# Recognizing a charged helix-and-strand surface on KhpA

The site on the RNA-binding protein KhpA posed a problem of mixed chemistry. Arginines and lysines projected from its helices and strands among small nonpolar patches, beside a loop bearing both acidic residues and a methionine. Each basic side chain offered a charged tip and a hydrocarbon stem, which call for different partners.

Target sequence: MAEADKEFVDNVVKAIVDHPDDVKTKRSVDEMGVLIELTVHAEDMGKIIGKEGRTAKSIRTLLRVLGAKNNARVNLKIVEPEGGREVKVEEKAEKEEKDTKNLEEGQATEVV

Starting antibody Fv: VH: QITLKESGPTLVKPTQTLTLTCTFSGFSPSLSNPSDSWIRQPPGKALEWLASIWWDNIKDYNPSLKSRLTVTKDTSKNQVVLTMTNMDPVDTATYYCARGYGLILLYWGQGTLVTVSS VL: DIQMTQSPSSLSTSVGDRVTITCRASQDVGIFVAWYQQKPGKAPKLLIYDAKKLFSGVASRFSGSGSGTDFTFTISSLQPEDVATYFCQQDLLAPFTFGQGTKLEIK

Folding the sequences together gives this model.
């Protein structure tokens, strides 16, 4: 099933968050496997990660099991909103994030 | 070429807390889903996965050791830190850090032998 | 926990021979098995991931196969530099367990 993994993430996340219309998923395939990049409204980051990351881990584990049925490695990357620990520019597009301390966003600093 | 190096004490007494630091240096390949992991190997025995930390700071721990382990990441220093409490002689092992794509462990440090003894 | 059982535990064979090492998972792990090589005093090195995919820079004499619970690692023609211990690992479900290892020697 070419996009059952992406649909799974879409459906589960939209059912959990307060801003389902802001849920975006991007599916890509490289030589290492399938990557699903998930973006949610900044106010929903806490719901998607959960206490001690448990919600995110659960989604990630289910994706691995789903991918195993199709002999595919499926990975989940939750894109952090700008303005987490790195973006200190005060600004307005993501103003609530600037005033409220949040987790770091999906900036490449974590990748390095 | 990315290089990983484990640093920390090589001798620890029972009940003490072990803190190990993995420092990354060199040219890092671009990975779409990176993770950093800690693995240990008691002398002459199998490798044991301890913990992983993902780029989004979500952490996974070996359930049998979860109450004793903490992994954190400091991207400004290119470091990942493992803390393991209440050390015991059975924890004597070589400790490795590794950078992976998800849980595929692509690049490993040289390892550091930690001996737990009175 | 998913146990990974390797056999044989040790193997001694000649340069040029075909080497086969097996790994059995206690539960279905799909394709999510990796094979690592560890030379004495050195860190492990990834050879094969997702059961059969050769990692970049790894010699083509190494190969892997299998799915589900039974996995095989093969060296088509043993070279002197292949003396090492070889480990399989499942990475489907935590804890991500390793096999006990197979020590390979040349004689």
């Amino acid at each position: 099933m070419a996009e059952a993994d992406k649909e799974f993430v879409d459906n589960v996340v939209k059912a959990i968050v307060d801003h389902p219309d802001d849920v975006k998923t991007k599916r890509s395939v490289d030589e290492m496997g399938v990557l699903i990049e998930l973006t949610v409204h900044a106010e929903d980051m806490g719901k998607i990660i959960g206490k001690e990351g448990r919600t995110a881990k659960s989604i990630r584990t289910l994706l691995r099991v789903l991918g195993a049925k199709n002999n595919a490695r499926v990975n989940l990357k939750i894109v952090e909103p700008e303005g987490g620990r790195e973006v200190k520019v005060e600004e307005k597009a993501e103003k609530e994030e600037k005033d409220t301390k949040n987790l770091e966003e999906g900036q490449a600093t974590e990748v390095v | 070429q990315i290089t990983l190096k484990e640093s920390g004490p090589t001798l620890v007494k029972p009940t003490q807390t072990l803190t190990l630091t993995c420092t990354f240096s060199g040219f890092s390949p671009s990975l779409s889903n990176p993770s950093d992991s800690w693995i240990r190997q008691p002398p002459g025995k199998a490798l044991e996965w301890l913990a992983s930390i993902w780029w989004d700071n979500i952490k996974d721990y070996n359930p049998s050791l979860k109450s004793r382990l903490t992994v954190t990441k400091d991207t400004s220093k290119n470091q990942v830190v493992l803390t393991m409490t209440n050390m015991d002689p059975v924890d004597t092992a070589t400790y490795y850090c590794a950078r992976g794509y998800g849980l595929i462990l692509l690049y490993w440090g040289q390892g550091t032998l930690v001996t737990v003894s009175s | 926990d998913i146990q990974m059982t390797q056999s044989p535990s040790s193997l001694s064979t000649s340069v040029g021979d075909r080497v086969t090492i097996t790994c059995r998972a206690s539960q279905d792990v799909g394709i999510f098995v990796a094979w690592y090589q560890q030379k004495p005093g050195k860190a492990p090195k990834l050879l094969i991931y997702d059961a059969k995919k050769l990692f970049s820079g790894v010699a083509s004499r190494f190969s892997g196969s299998g799915s589900g619970t039974d996995f095989t690692f093969t060296i088509s023609s043993l070279q002197p530099e292949d003396v090492a211990t070889y480990f399989c690992q499942q990475d489907l479900l935590a804890p991500f367990t390793f096999g006990q290892g197979t020590k390979l020697e040349i004689k």

All structures and binding outcomes here were computational estimates, and none was measured. HC and LC mark the antibody's heavy and light chains, each numbered sequentially along the sequence shown. Each mutant was made from, and compared with, the best design so far, called the incumbent.

## The loops around target R73 and K77

The interaction made by the HC Y101A, LC F32R mutant was predicted to lose strength against the starting design. HC Y101 had rested on target M32 and N75, whereas alanine reached only M32. LC F32 had covered target A68, A72 and R73, while arginine gave up the alanines and brought positive charge close to target R64 and R73. Repulsion and lost packing were both plausible causes.

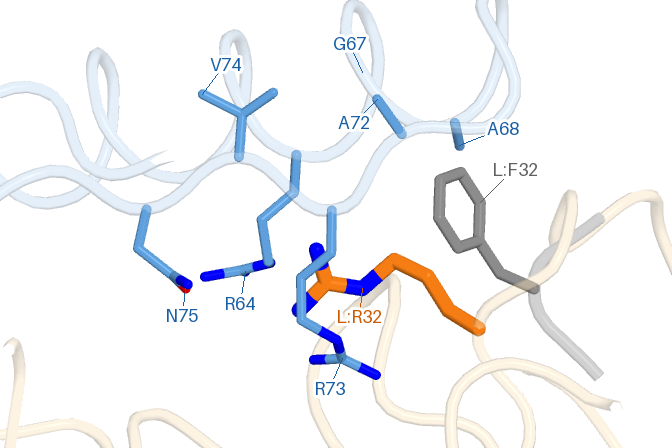
LC F32R is shown near target R64, A68, A72 and R73, with the old side chain gray, the new one orange and target residues blue. Here and below, any dashes link polar atoms that lie close in one sampled model; the text follows the consensus of the predictions, so the two can differ.

For HC W55E with HC R99F, the computed verdict was neutral, and the incumbent stayed. HC W55 had lain across target K77, I78 and V79, and glutamate exchanged that packing for a salt bridge to K77. Neither residue at HC 99 held a steady target contact. The ion pair may have compensated for the missing ring.

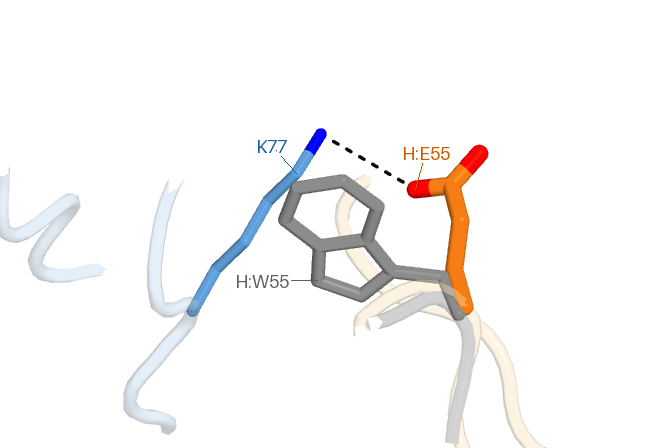
HC W55E is shown beside target K77, with the old binder laid onto the new pose.

## The light chain at the target helix

LC L92F merited a look because it improved predicted binding, and it became the incumbent. Leucine had packed against target R64 and made a backbone hydrogen bond to it. Phenylalanine kept both interactions and also reached target V65, suggesting that the larger, flatter side chain covered more of the helix's nonpolar surface.

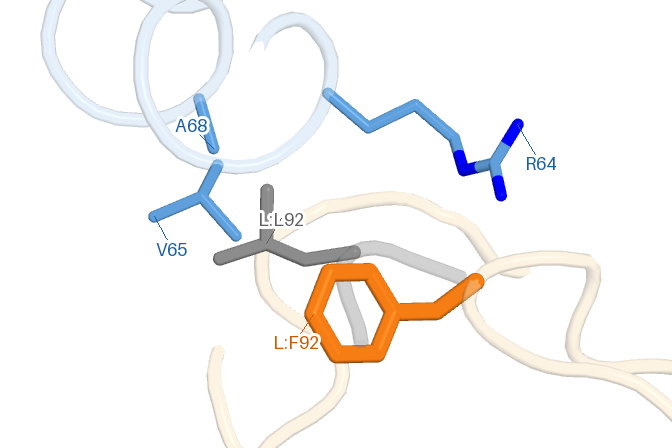
LC L92F is shown with target R64, V65 and A68.

Modelled engagement of the target by the LC F32W, LC F92L mutant waned. At LC 32, tryptophan retained target A68 and R73 but traded R64 for A72. At LC 92, leucine kept the backbone hydrogen bond and lost the packing against target R64 and V65. Undoing the previous replacement could have explained the loss, so the tryptophan's own effect remained uncertain.

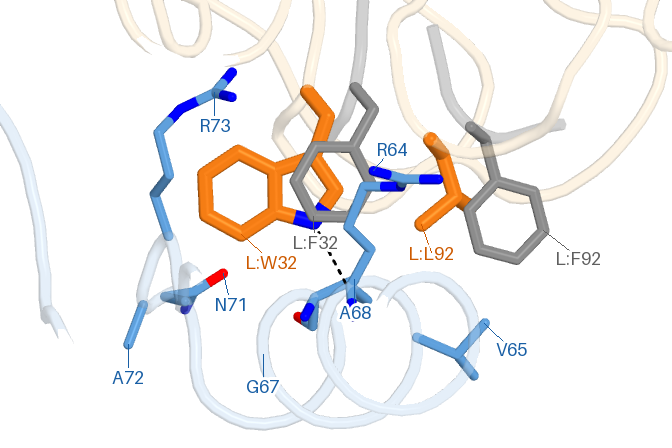
LC F32W and LC F92L are shown with target R64, V65, A68, A72 and R73.

## The heavy chain from the target's acidic loop to K57

The interaction made by the HC S30H mutant kept the incumbent's predicted strength, and the replacement was not retained. Serine and histidine each only grazed target E31, so this CDR-H1 position probably lay too near the rim for the exchange to matter.

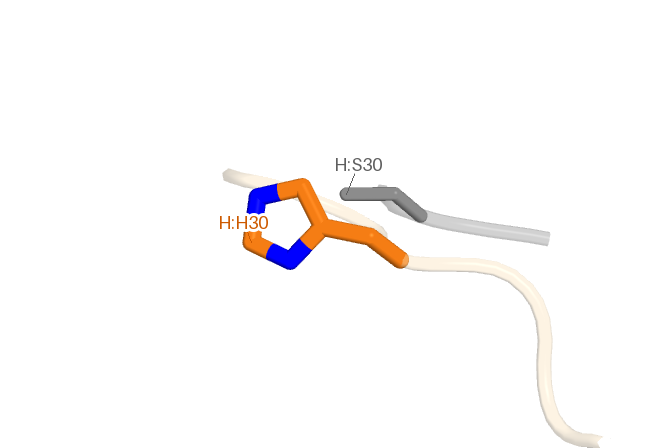
HC S30H is shown with no target residue close enough to be drawn.

HC S32D with HC D60L drew a computed verdict of a large loss. HC S32 had hydrogen-bonded to target D30 and E31. Aspartate, presumably unwelcome beside two acids, lay against target L35 instead. At HC 60, leucine still touched target K57 but could not preserve the salt bridge. Polar contacts thus disappeared in two places at once.

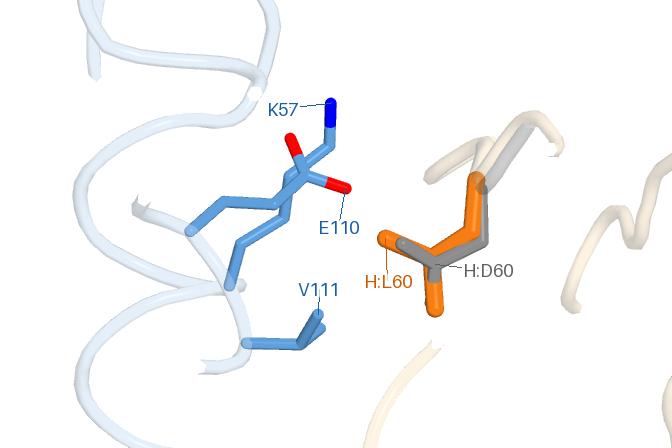
HC D60L is shown with target K57, E110 and V111, the old binder laid onto the new pose.

HC I104D deserved attention because it impaired predicted binding. The CDR-H3 isoleucine had packed against target M32 and R73, and aspartate replaced those contacts with a salt bridge to R73. The pose shifted, and LC I31, F32 and F92 each lost some packing. Target R73 had been paired with LC D50 and D91 from the outset, so another acid at this position may have been worth less than nonpolar cover.

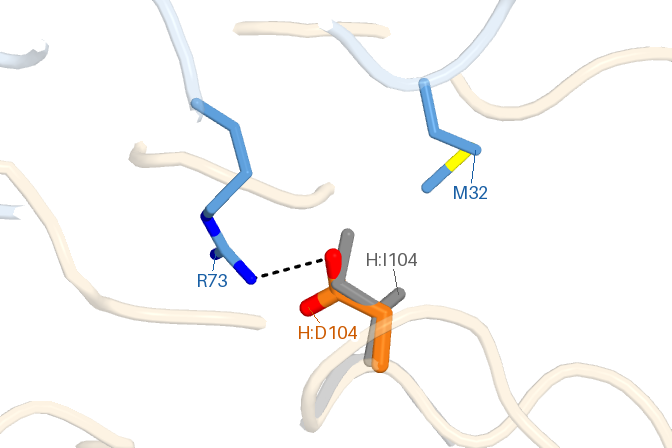
HC I104D is shown with target M32 and R73.

With HC D60W and HC Y101V, predicted engagement weakened. Tryptophan stayed against target K57 without the aspartate's salt bridge. In the incumbent, HC Y101 hydrogen-bonded to target D30 and N75 and also lay against E31, M32 and R73, whereas valine reached only M32. Either change could have carried the cost.

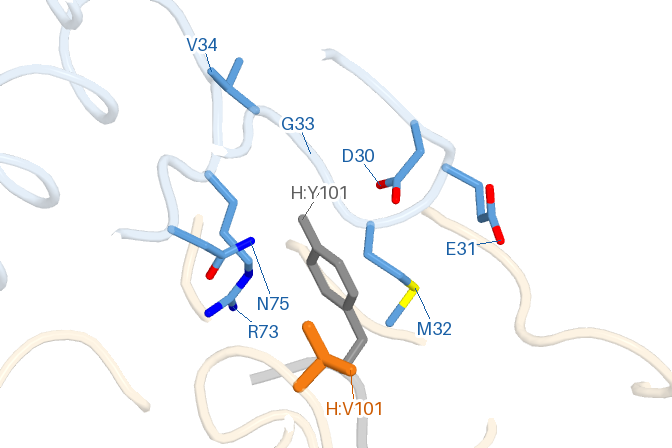
HC Y101V is shown with target D30, E31, M32, R73 and N75.

The HC L31K, HC Y101Q mutant roughly matched the incumbent's computed strength and was set aside. HC 31 went from brushing target E31 to brushing L35 and K77. Glutamine at HC 101 kept only the contact with target M32, just as valine had. The contacts did not explain why this cost so little, and the result cautioned against blaming earlier losses on the missing tyrosine alone.

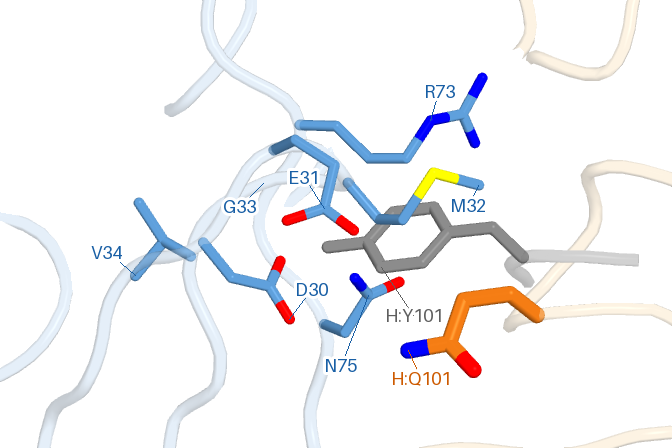
HC Y101Q is shown with target D30, E31, M32, R73 and N75.

For HC I58W with HC Y101E, the predicted verdict was a heavy loss. Tryptophan added target G53 to the isoleucine's contact with K57, but neighbouring HC K59 lost its backbone hydrogen bond to that lysine and HC D60 its packing against it. The salt bridge from HC K66 to target E52 also broke. Glutamate at HC 101 held only target M32. Bulk may have dislodged CDR-H2, and the acid may have been repelled by target D30 and E31.

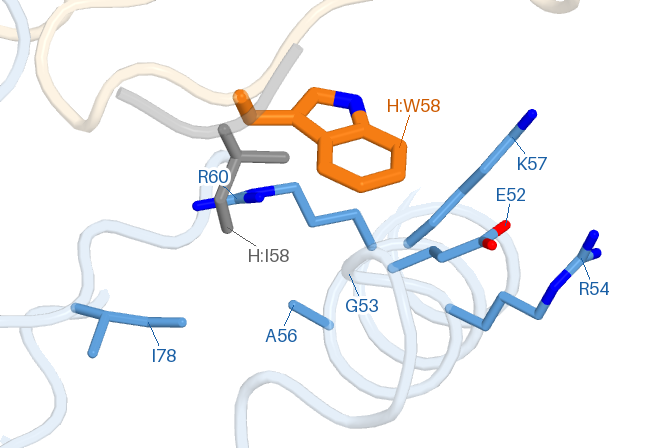
HC I58W is shown with target E52, G53, A56, K57 and R60.

## CDR-L3 and CDR-H1 on either side of the site

LC F92E was worth examining because it reduced modelled binding. The backbone hydrogen bond to target R64 survived, but the ring's packing against R64 and V65 vanished, and glutamate formed no salt bridge in return. This position apparently suited the arginine's stem better than its charge.

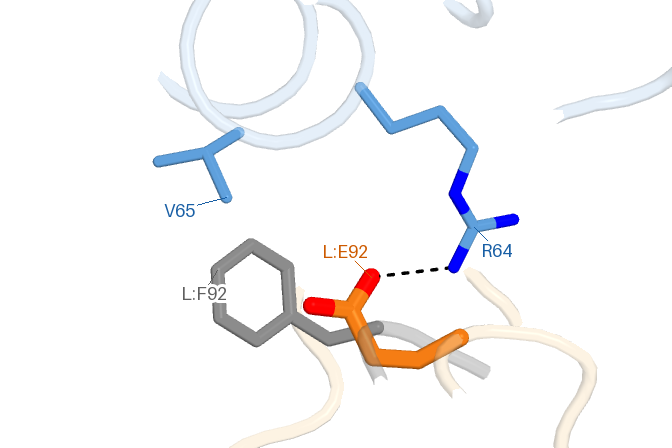
LC F92E is shown beside target R64 and V65.

Predicted engagement by the HC S32Q, LC F92D mutant fell sharply. Glutamine exchanged the serine's hydrogen bonds to target D30 and E31 for one to S28 and a contact with L35. HC Y101 also lost its hydrogen bonds to target D30 and N75. Aspartate at LC 92, like glutamate, kept only the backbone bond to target R64. The size of the loss probably reflected disruption in both regions.

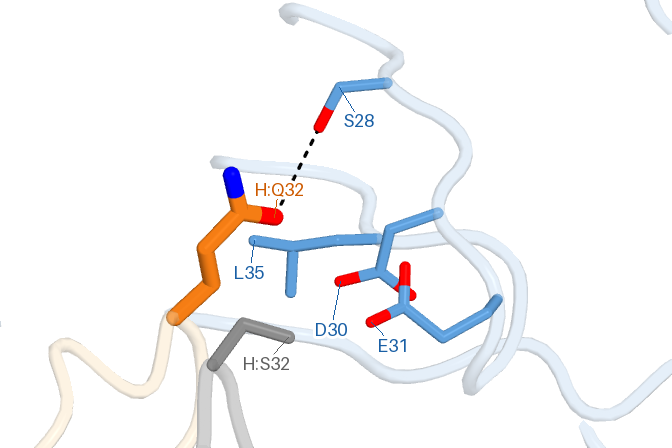
HC S32Q is shown with target S28, D30, E31 and L35.

## The heavy-chain loops over the basic face

The interaction made by the HC N57Y, HC K59L mutant held level with the incumbent in the prediction, and neither replacement was kept. HC 57 had no lasting target contact before or after. HC 59 bonded to target K57 through the backbone, which leucine could do as readily as lysine.

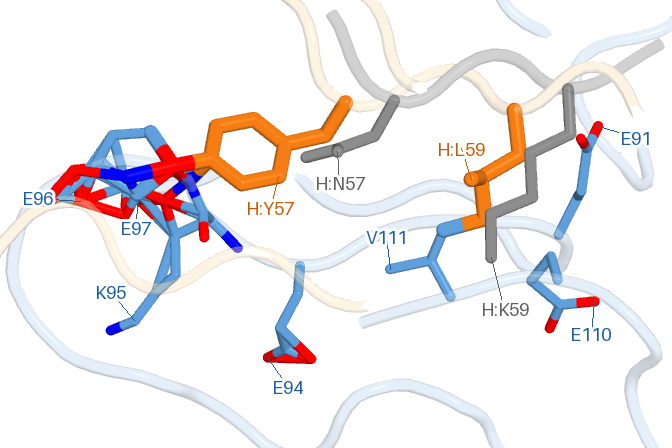
HC N57Y and HC K59L are shown with target residues including E94, K95, E96 and E110.

HC W55S with HC L103E received a computed verdict of a gain, and the pair entered the incumbent. HC L103 had scarcely reached target R64, whereas glutamate formed salt bridges to both R64 and R73. Serine at HC 55 kept target K77 but released I78, and HC D56 now packed against that isoleucine and hydrogen-bonded to its backbone. Bridging two arginines was an attractive explanation, although the room left by the tryptophan may also have helped.

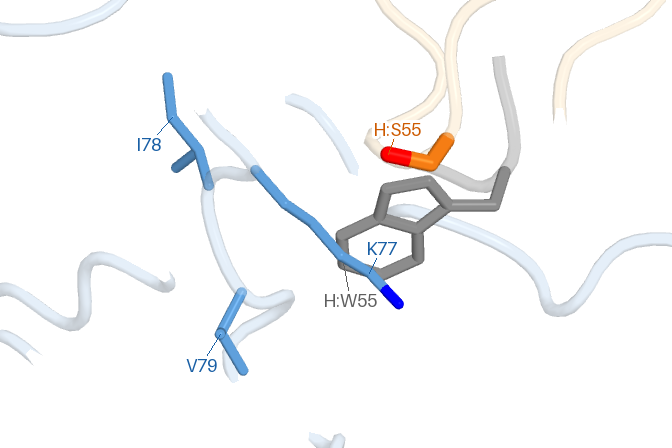
HC W55S is shown with target K77, I78 and V79.

HC N33F with HC D56E merited attention because it strengthened predicted binding, and both were carried forward. Asparagine had touched target L35 and N75 and hydrogen-bonded to the latter. Phenylalanine surrendered that bond but spread across target L35, R60, N75, L76 and K77. Glutamate at HC 56 reproduced the aspartate's salt bridge to target R60 and its contacts with I78. Broader packing seemed the likelier cause, though neither replacement was tested alone.

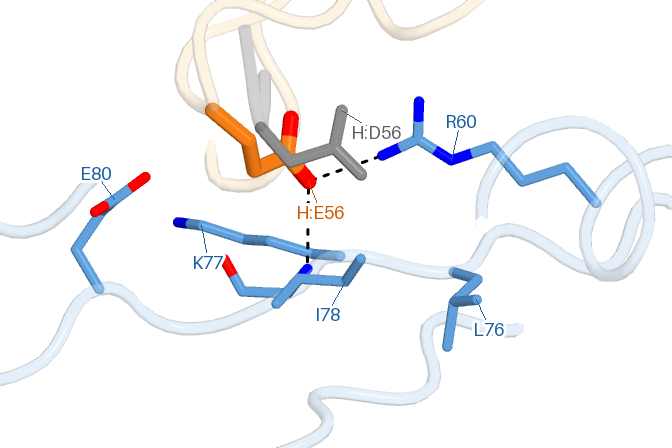
HC D56E is shown with target R60, K77 and I78, the old binder laid onto the new pose.

Modelled engagement by the HC W54Y, HC E56D mutant persisted essentially unchanged, and the incumbent stood. Either aromatic residue at HC 54 only skimmed target R60. Aspartate at HC 56 preserved the R60 salt bridge and the contacts with target I78, and also touched K77. The two acids appeared interchangeable, indirectly supporting HC F33 as the source of the preceding gain.

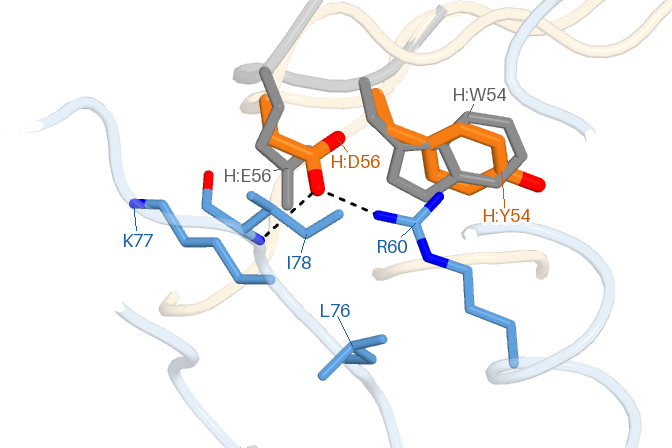
HC W54Y and HC E56D are shown with target R60, L76, K77 and I78, the old binder laid onto the new pose.

## The interface as a whole

The best design carried HC N33F, W55S, D56E and L103E together with LC L92F. It was predicted to bind far better than the starting design, and its interface was modelled with confidence.

Final Fv: VH: QITLKESGPTLVKPTQTLTLTCTFSGFSPSLSFPSDSWIRQPPGKALEWLASIWSENIKDYNPSLKSRLTVTKDTSKNQVVLTMTNMDPVDTATYYCARGYGEILLYWGQGTLVTVSS VL: DIQMTQSPSSLSTSVGDRVTITCRASQDVGIFVAWYQQKPGKAPKLLIYDAKKLFSGVASRFSGSGSGTDFTFTISSLQPEDVATYFCQQDFLAPFTFGQGTKLEIK

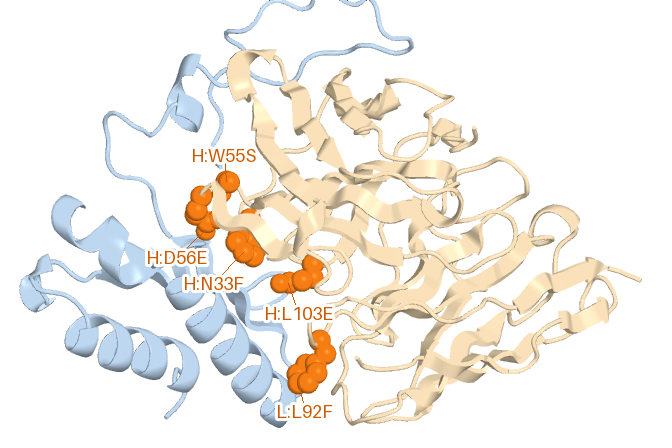
The whole final complex is shown with the target pale blue, the binder pale orange and the side chains that differ from the start as orange spheres.

The predictions favored acids placed where they could meet the target's charged tips: HC E103 at target R64 and R73, LC D50 and D91 at target R73, HC D60 at target K57, and either acid at HC 56 for target R60. Alongside these they favored nonpolar cover, with LC F92 on target R64 and V65, LC F32 around target A68 and A72, HC I104 against target R73, and HC F33 across the strands. Single replacements supported the preferences at LC 92 and HC 104, while the rest were inferred from paired replacements or contacts.

The predictions disfavored acids at LC 92 and HC 104, despite the arginines nearby. More tentatively, they favored keeping a small serine at HC 32 and avoiding arginine at LC 32, tryptophan at HC 58, nonpolar residues at HC 60 and an acid at HC 101. On this surface, added charge was expected to help most where it formed salt bridges while leaving the existing packing intact.